User: The target is a CENP-V/GFA domain-containing protein from Chaetothyriales, possibly just one domain of it, and the binder is a nanobody.

Target: MPSGSCFCGNIKVEYTGDPAMTALCHCADCRKISGGLYSYNIVVPSSNFTVSDGTPKEISKTADSGKTIINGFCPECGTTLYRYGDSFGGKDGMRIIKAGILDDVGVINSNKPGVELFAPERVKWVASVDGAAQKEAM

Starting binder: EVQLVESGGGLVQAGGSLRLFCAASGFIVSDYIIAWLRQAPGKRREWVALINIEGKKLYADSVKDRFTISRDNAKNTVSLQMNSLKPEDTAIYFCARFAFGQPALWGQGTQVTVSS

A model of the two together, with the target as the first chain:
């Protein structure tokens, strides 16, 4: 059962079953959320995802389009652990795990991204993932 | 305009089978995650099955080995074959399209009622 934690260890998450999708996202929001050049995402049904320790804080944004995005993060160390929102069926739909937080690098190595989202926005000196579908958006 | 339309629901006796269809217009189903969710009276909506852009299929534990999700790209439809139906499968079944950067698209739902 794959598990992960925030930088300070206060919040722990787990998921069960196979991912619905594993993706890199090159959009500017994902760079800002991760503090890196892209985000690494594992998408699972919400019923397969659990916050097993600690209490994340959630912050939401509703755009003019009516789209709501919620990020769950550790209020003590700032690590973003997961996202959900209107695009994936809200609270009862899917969870998007910021999968760089997974503790076992073997799980990360076994979950090579199948798709790169917002591929035209990839930083020019970052190579694409061989075999991954290249999408302008999702 | 984009839409999803479910069909195939109805009344069936326990142990029976039904096949639900989700017809898409305005977009290509193979470009998105397409999911079936259901909502029984007084309960929260729960996911049932999904098929992703790579053709990978996932199922909730409660329906695993009884339900099969399929995608027909020529007809631009996704279907859910439901076998060995139980009274607890009674619900409104919705199909949905999930994607980053866009609101989820939902159908209106189709009622499935399983009598004992």
């Amino acid at each position: 059962m794959p598990s992960g934690s925030c930088f300070c260890g206060n919040i722990k998450v787990e998921y069960t079953g196979d991912p619905a999708m594993t993706a890199l996202c090159h959009c500017a929001d994902c760079r800002k959320i991760s503090g890196g050049l892209y985000s690494y995402n594992i998408v699972v049904p919400s019923s397969n995802f659990t916050v097993s320790d600690g209490t994340p804080k959630e912050i939401s944004k509703t755009a003019d389009s009516g789209k709501t995005i919620i990020n769950g993060f550790c209020p003590e160390c700032g690590t973003t652990l997961y996202r959900y929102g209107d695009s994936f069926g809200g609270k009862d739909g899917m969870r998007i795990i910021k999968a760089g937080i997974l503790d076992d690098v073997g799980v990360i190595n076994s979950n090579k991204p199948g798709v790169e989202l917002f591929a035209p926005e990839r930083v020019k000196w970052v190579a694409s993932v061989d075999g991954a579908a290249q999408k302008e958006a999702m | 305009e984009v839409q999803l339309v479910e069909s195939g629901g109805g009344l069936v006796q326990a142990g029976g089978s039904l096949r639900l269809f989700c017809a898409a217009s305005g977009f290509i189903v193979s470009d998105y995650i397409i999911a079936w969710l259901r909502q029984a009276p007084g309960k929260r909506r729960e996911w049932v099955a999904l098929i992703n852009i790579e053709g990978k299929k996932l199922y909730a534990d409660s329906v695993k080995d009884r339900f099969t999700i399929s995608r027909d790209n020529a007809k631009n439809t996704v279907s859910l074959q439901m076998n060995s139906l139980k009274p607890e499968d009674t619900a409104i079944y919705f199909c949905a399209r999930f994607a980053f950067g866009q609101p989820a698209l939902w159908g209106q739902g189709t009622q499935v009622t399983v009598s004992s």

What does the site look like?

Advisor: The binder's CDR2 lies along target D18 to A20. In CDR3, F98 meets target F88, G89 and M94, F100 sits among target V43, F88, I96, L117 and M138, and the backbone hydrogen-bonds to target K67, D86 and S87. Numbering is sequential along each chain, with no antibody scheme. All structures and outcomes here are computed, and none comes from an assay.

User: What do F100->W and G101->D, both in the binder's CDR3, do?

Advisor: The modelled interface improves, and this becomes the current lead. W100 keeps the contacts with target V43, F88, I96 and L117, adds M21 and N41, and takes over the backbone hydrogen bond to K67. D101 reaches target F118, and both new residues bond to the backbone of M138. The larger indole probably fills this greasy pocket better, though the two changes are not separated.

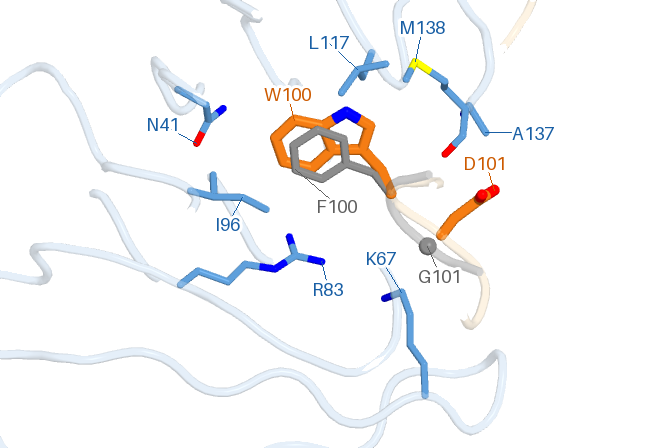
F100->W and G101->D near target N41, I96, L117 and M138, with old side chains gray, new ones orange and target residues blue. Only one of the repeated predictions is pictured each time, with dashes for its possible hydrogen bonds; only those that persist from model to model count as bonds in the text.

User: And F98->I with P103->F, also in CDR3?

Advisor: The modelled interface deteriorates. I98 holds target F88 and M94 but loses G89. F103 adds target G66 and D86 to proline's contact with K67, while the binder's W100 loses its bond to K67. A flat ring at 98 or a rigid proline at 103 may matter more than the added contacts.

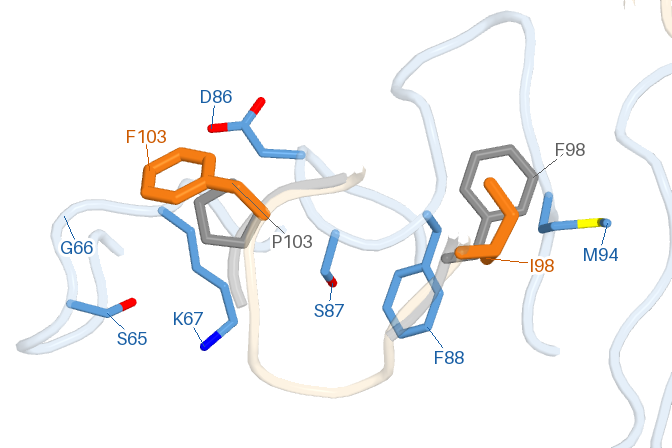
F98->I and P103->F beside target K67, D86, F88 and M94.

User: What about N52->A in CDR2 with F98->D?

Advisor: There is a large deterioration in the modelled interface. Alanine cannot make asparagine's hydrogen bond to the target's A20 backbone. D98 bonds to target S87 but leaves G89 and M94, and two CDR3 backbone bonds to D86 and S87 disappear. A charge probably suits this nonpolar patch poorly.

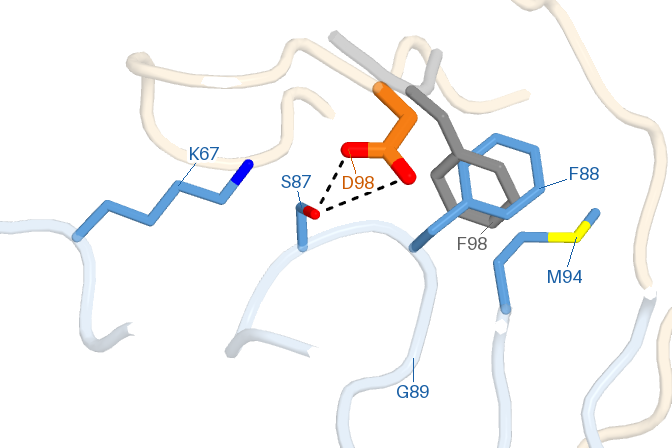
F98->D near target S87, F88, G89 and M94.

User: How do A99->D and P103->Y fare in CDR3?

Advisor: They make the modelled interface deteriorate. D99 keeps only one of alanine's two hydrogen bonds to target S87. Y103 bonds to the target's G66 backbone and touches D86, but the binder's W100 again loses its K67 bond. The loop may simply sit less well.

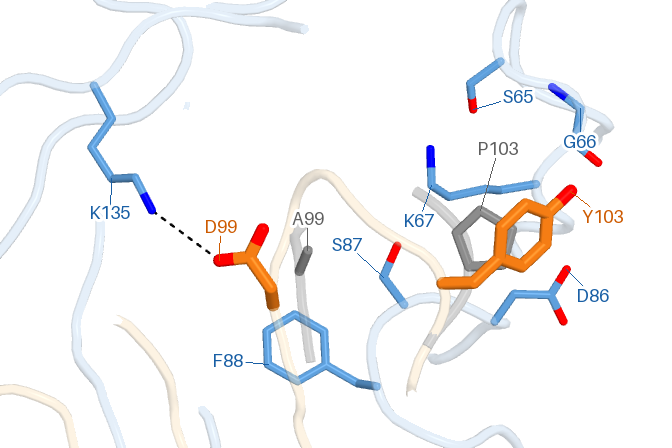
A99->D and P103->Y near target G66, K67, D86 and S87.

User: Suppose two CDR2 leucines shrink, with L50->G and L58->V?

Advisor: The modelled interface deteriorates sharply. L50 rests against target A20 and M94, whereas glycine has no lasting contact. V58 keeps target A20 and trades D18 for P45. Removing so much hydrophobic bulk probably leaves a gap.

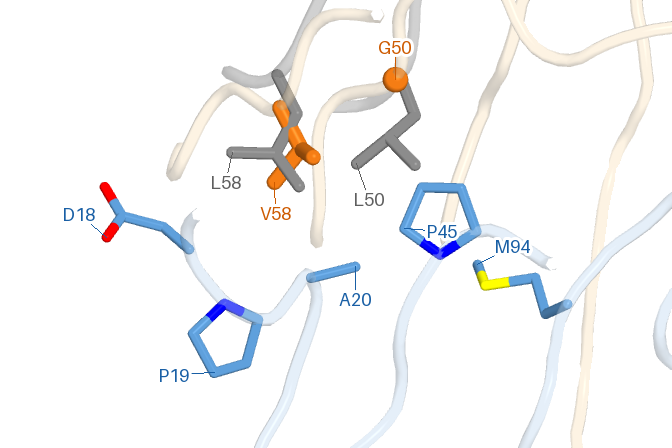
L50->G and L58->V near target D18, A20, P45 and M94.

User: What happens with L50->Y, N52->D and P103->N?

Advisor: Here the modelled interface deteriorates badly. Y50 keeps leucine's partners, adds target P45 and bonds to the A20 backbone, but D52 loses its own bond there. Aspartate lacks asparagine's donor group, which may explain that. N103 adds target D86, while the binder's W100 loses V43 and its K67 bond.

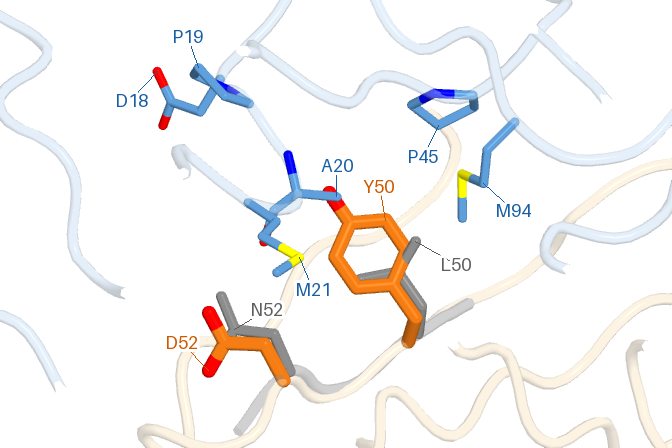
L50->Y and N52->D around target A20, P45 and M94.

User: How about three aromatic changes, L50->F, F98->W and D101->F?

Advisor: The result is a marked deterioration of the modelled interface. Each ring keeps the old contacts, with W98 adding target G93 and F101 adding C25 and C27. However, the binder's backbone bonds from W100 to K67 and from A104 to D86 vanish. The extra bulk may displace CDR3.

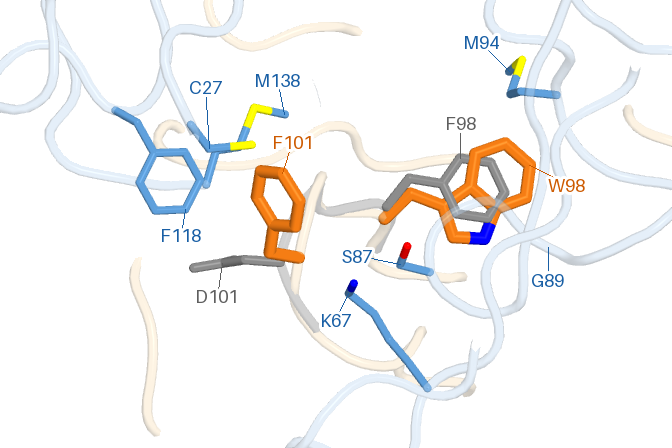
F98->W and D101->F near target C27, G89, M94 and F118.

User: And D31->Y in CDR1 with D101->W?

Advisor: With these, the modelled interface deteriorates. Position 31 only grazes the target either way. W101 spreads over target C25, C27, F118 and M138 but drops aspartate's backbone bond to M138, and the binder's W100 loses its bond to K67. Ring contacts here seem not to repay those losses.

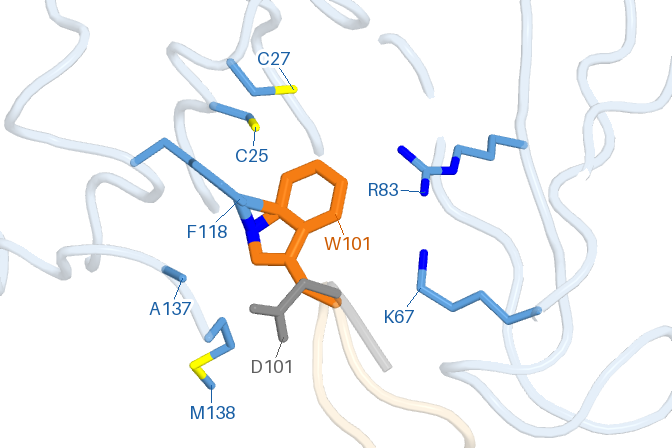
D101->W near target C25, C27, F118 and M138.

User: What if F98->H accompanies P103->F?

Advisor: The modelled interface deteriorates steeply. H98 retains only target F88, giving up G89 and M94, while F103 touches K67 and D86. The earlier step with F103 has isoleucine at 98 and costs less, which suggests that this patch prefers a hydrophobic side chain to a polar ring.

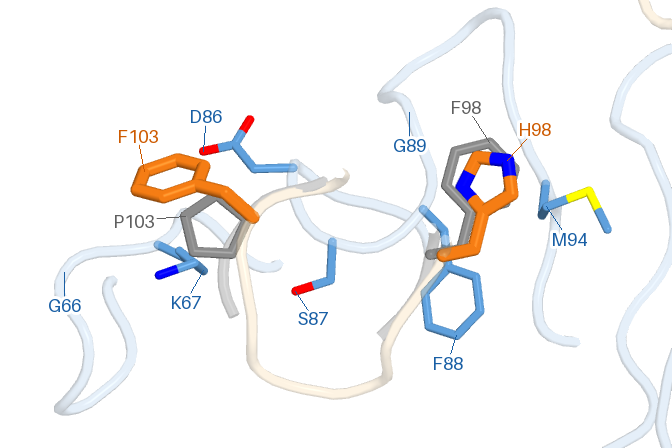
F98->H and P103->F beside target K67, D86, F88 and M94.

User: What comes of A99->S and Q102->R in CDR3?

Advisor: The modelled interface is essentially unchanged, so the current lead stays. S99 keeps one of two bonds to target S87, and R102 keeps glutamine's bond to it. Both positions contribute through their backbones, which probably explains the tolerance.

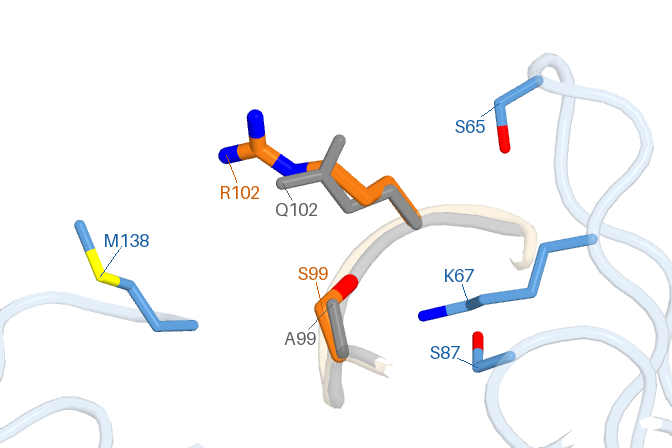
A99->S and Q102->R near target K67 and S87.

User: And D31->N, N52->Q and F98->L, one in each CDR?

Advisor: Together they bring a large deterioration in the modelled interface. N31 loses a faint contact with the target. The longer Q52 bonds to the backbone of target P19 as well as A20, while the binder's K56 trades its P19 bond for a salt bridge with D18. L98, like isoleucine, misses target G89, so a lost ring and a rearranged CDR2 may both contribute.

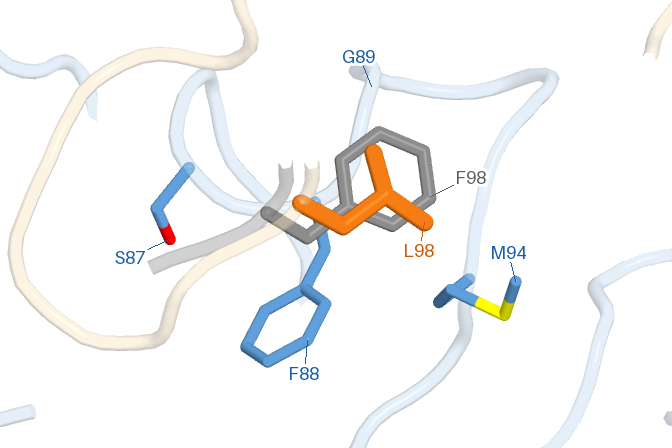
F98->L against target F88, G89 and M94.

User: What do I33->L in CDR1 and L50->I do?

Advisor: The modelled interface holds about level, and neither change is kept. L33 still meets target M21, and I50 still meets A20 and M94. These spots appear to accept aliphatic side chains of equal size.

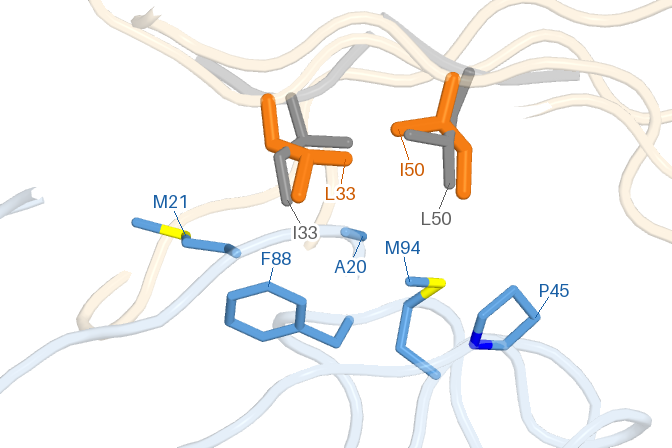
I33->L and L50->I near target A20, M21 and M94.

User: How do D31->Y, A99->I and W100->L turn out?

Advisor: The modelled interface deteriorates greatly. Y31 has no stable contact, while I99 keeps its bonds to target S87 and adds M138. L100 touches target F88, L117 and M138 but loses M21, N41, V43, I96 and the bonds to K67 and M138. An underfilled pocket is the likeliest cause.

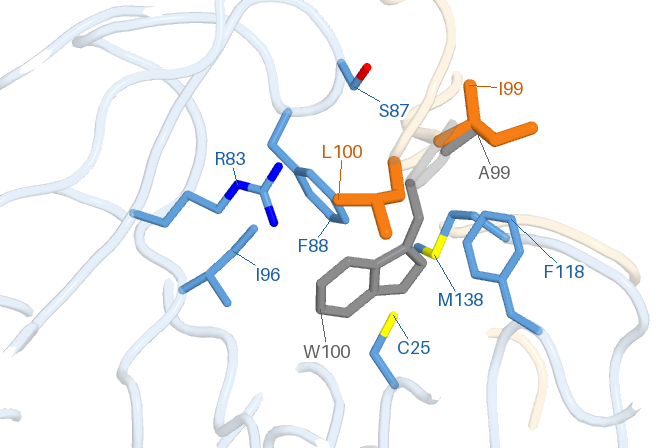
A99->I and W100->L near target S87, F88, I96 and M138.

User: What about D31->E, L58->M and F98->P?

Advisor: A severe deterioration of the modelled interface follows. E31 remains peripheral, and M58 keeps target A20 while exchanging D18 for P19 and P45. P98 holds only target F88. Proline removes the ring over G89 and M94 and constrains the backbone, making it the main suspect.

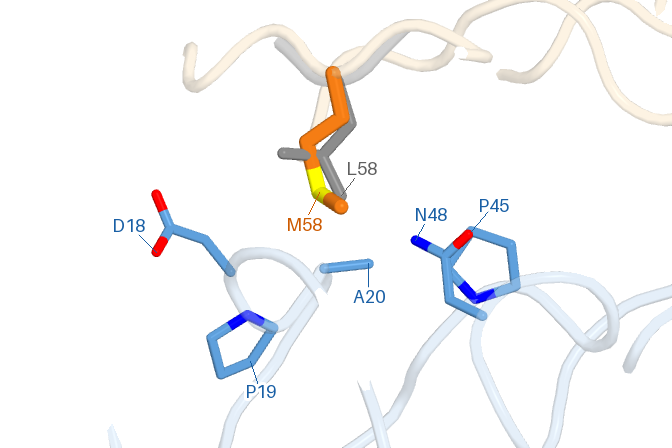
L58->M near target D18, P19, A20 and P45.

User: And L58->W with A104->R, near the end of CDR3?

Advisor: This pair makes the modelled interface deteriorate heavily. W58 leaves target D18 and A20 for P45. R104 lies against target S87 and G89 but loses alanine's backbone bond to D86. The binder's L50 also loses M94 and its F98 loses G89, suggesting that the bulk shifts the fit.

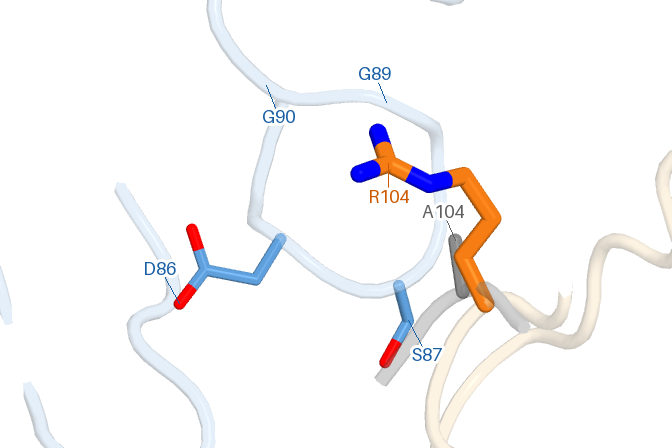
A104->R beside target D86, S87 and G89.

User: What is the effect of I33->L, E54->L in CDR2, and Q102->R?

Advisor: The modelled interface improves, and all three enter the current lead. L33 keeps target M21 and R102 keeps its backbone bond to S87, though the binder's W100 loses M21. Where E54 only brushes target G114, L54 settles against G114 and V115, a nonpolar surface suited to leucine. The other two changes each appear in a neutral step, so L54 is the probable source, though it is never tried alone.

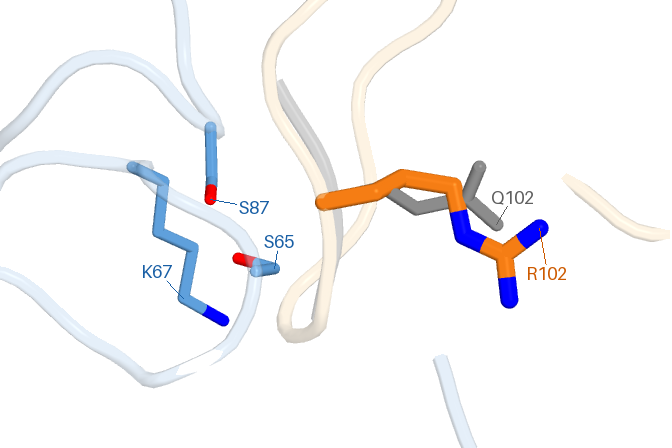
Q102->R near target S65, K67 and S87.

User: How do R97->F and F98->H do in CDR3?

Advisor: The modelled interface deteriorates by a wide margin. Position 97 hardly reaches target S87 with either side chain. H98 keeps target F88 and M94 but loses G89, and the binder's W100 loses its backbone bond to M138. Histidine again seems a poor substitute, although the contacts say little about what losing arginine costs.

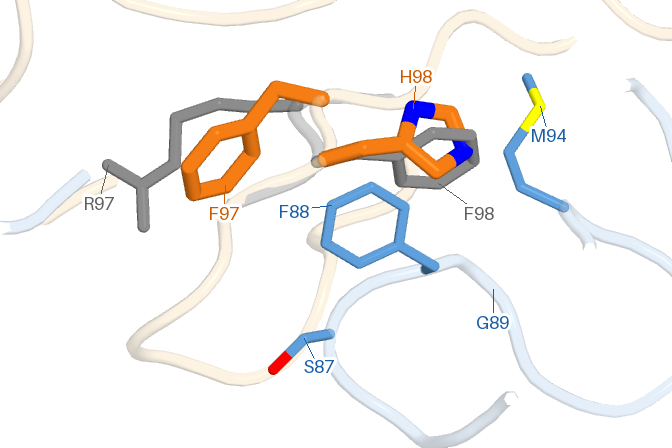
R97->F and F98->H near target S87, F88, G89 and M94.

User: Which design is best overall?

Advisor: It is the one carrying I33->L, E54->L, F100->W, G101->D and Q102->R. Its modelled interface improves greatly on the start and is predicted with confidence.

Final binder: EVQLVESGGGLVQAGGSLRLFCAASGFIVSDYLIAWLRQAPGKRREWVALINILGKKLYADSVKDRFTISRDNAKNTVSLQMNSLKPEDTAIYFCARFAWDRPALWGQGTQVTVSS

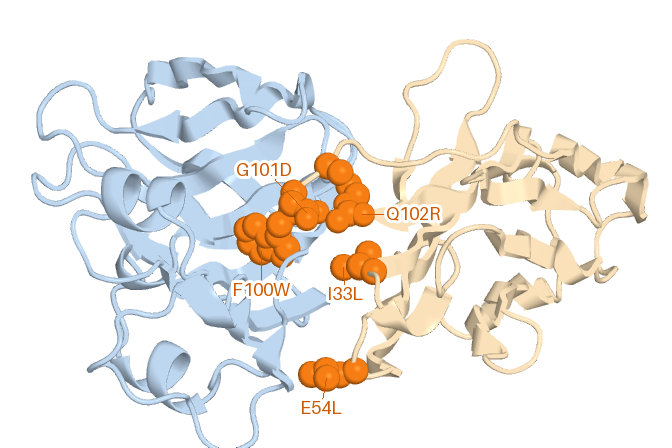
The whole final complex, with the target pale blue, the binder pale orange and the side chains that differ from the start as orange spheres.

User: So what does this target want from a binder?

Advisor: The predictions favor two aromatic anchors in CDR3: tryptophan at 100, among target V43, F88, I96 and L117, and phenylalanine at 98, over F88, G89 and M94. They also favor keeping the loop's backbone bonds to target K67, D86, S87 and M138, with aspartate at 101, proline at 103 and small residues at 99 and 104.

Elsewhere they favor medium aliphatic side chains at binder positions 33, 50, 54 and 58, and asparagine at 52 to bond with the target's A20 backbone. The binder's framework keeps R44 paired with target D92 and W47 against target P45.

Since changes always come in groups, single-position lessons are inferences. The predictions argue against replacing F98, shrinking 50 or 100, and adding bulk at 58, 101, 103 or 104, where new contacts tend to come with lost hydrogen bonds.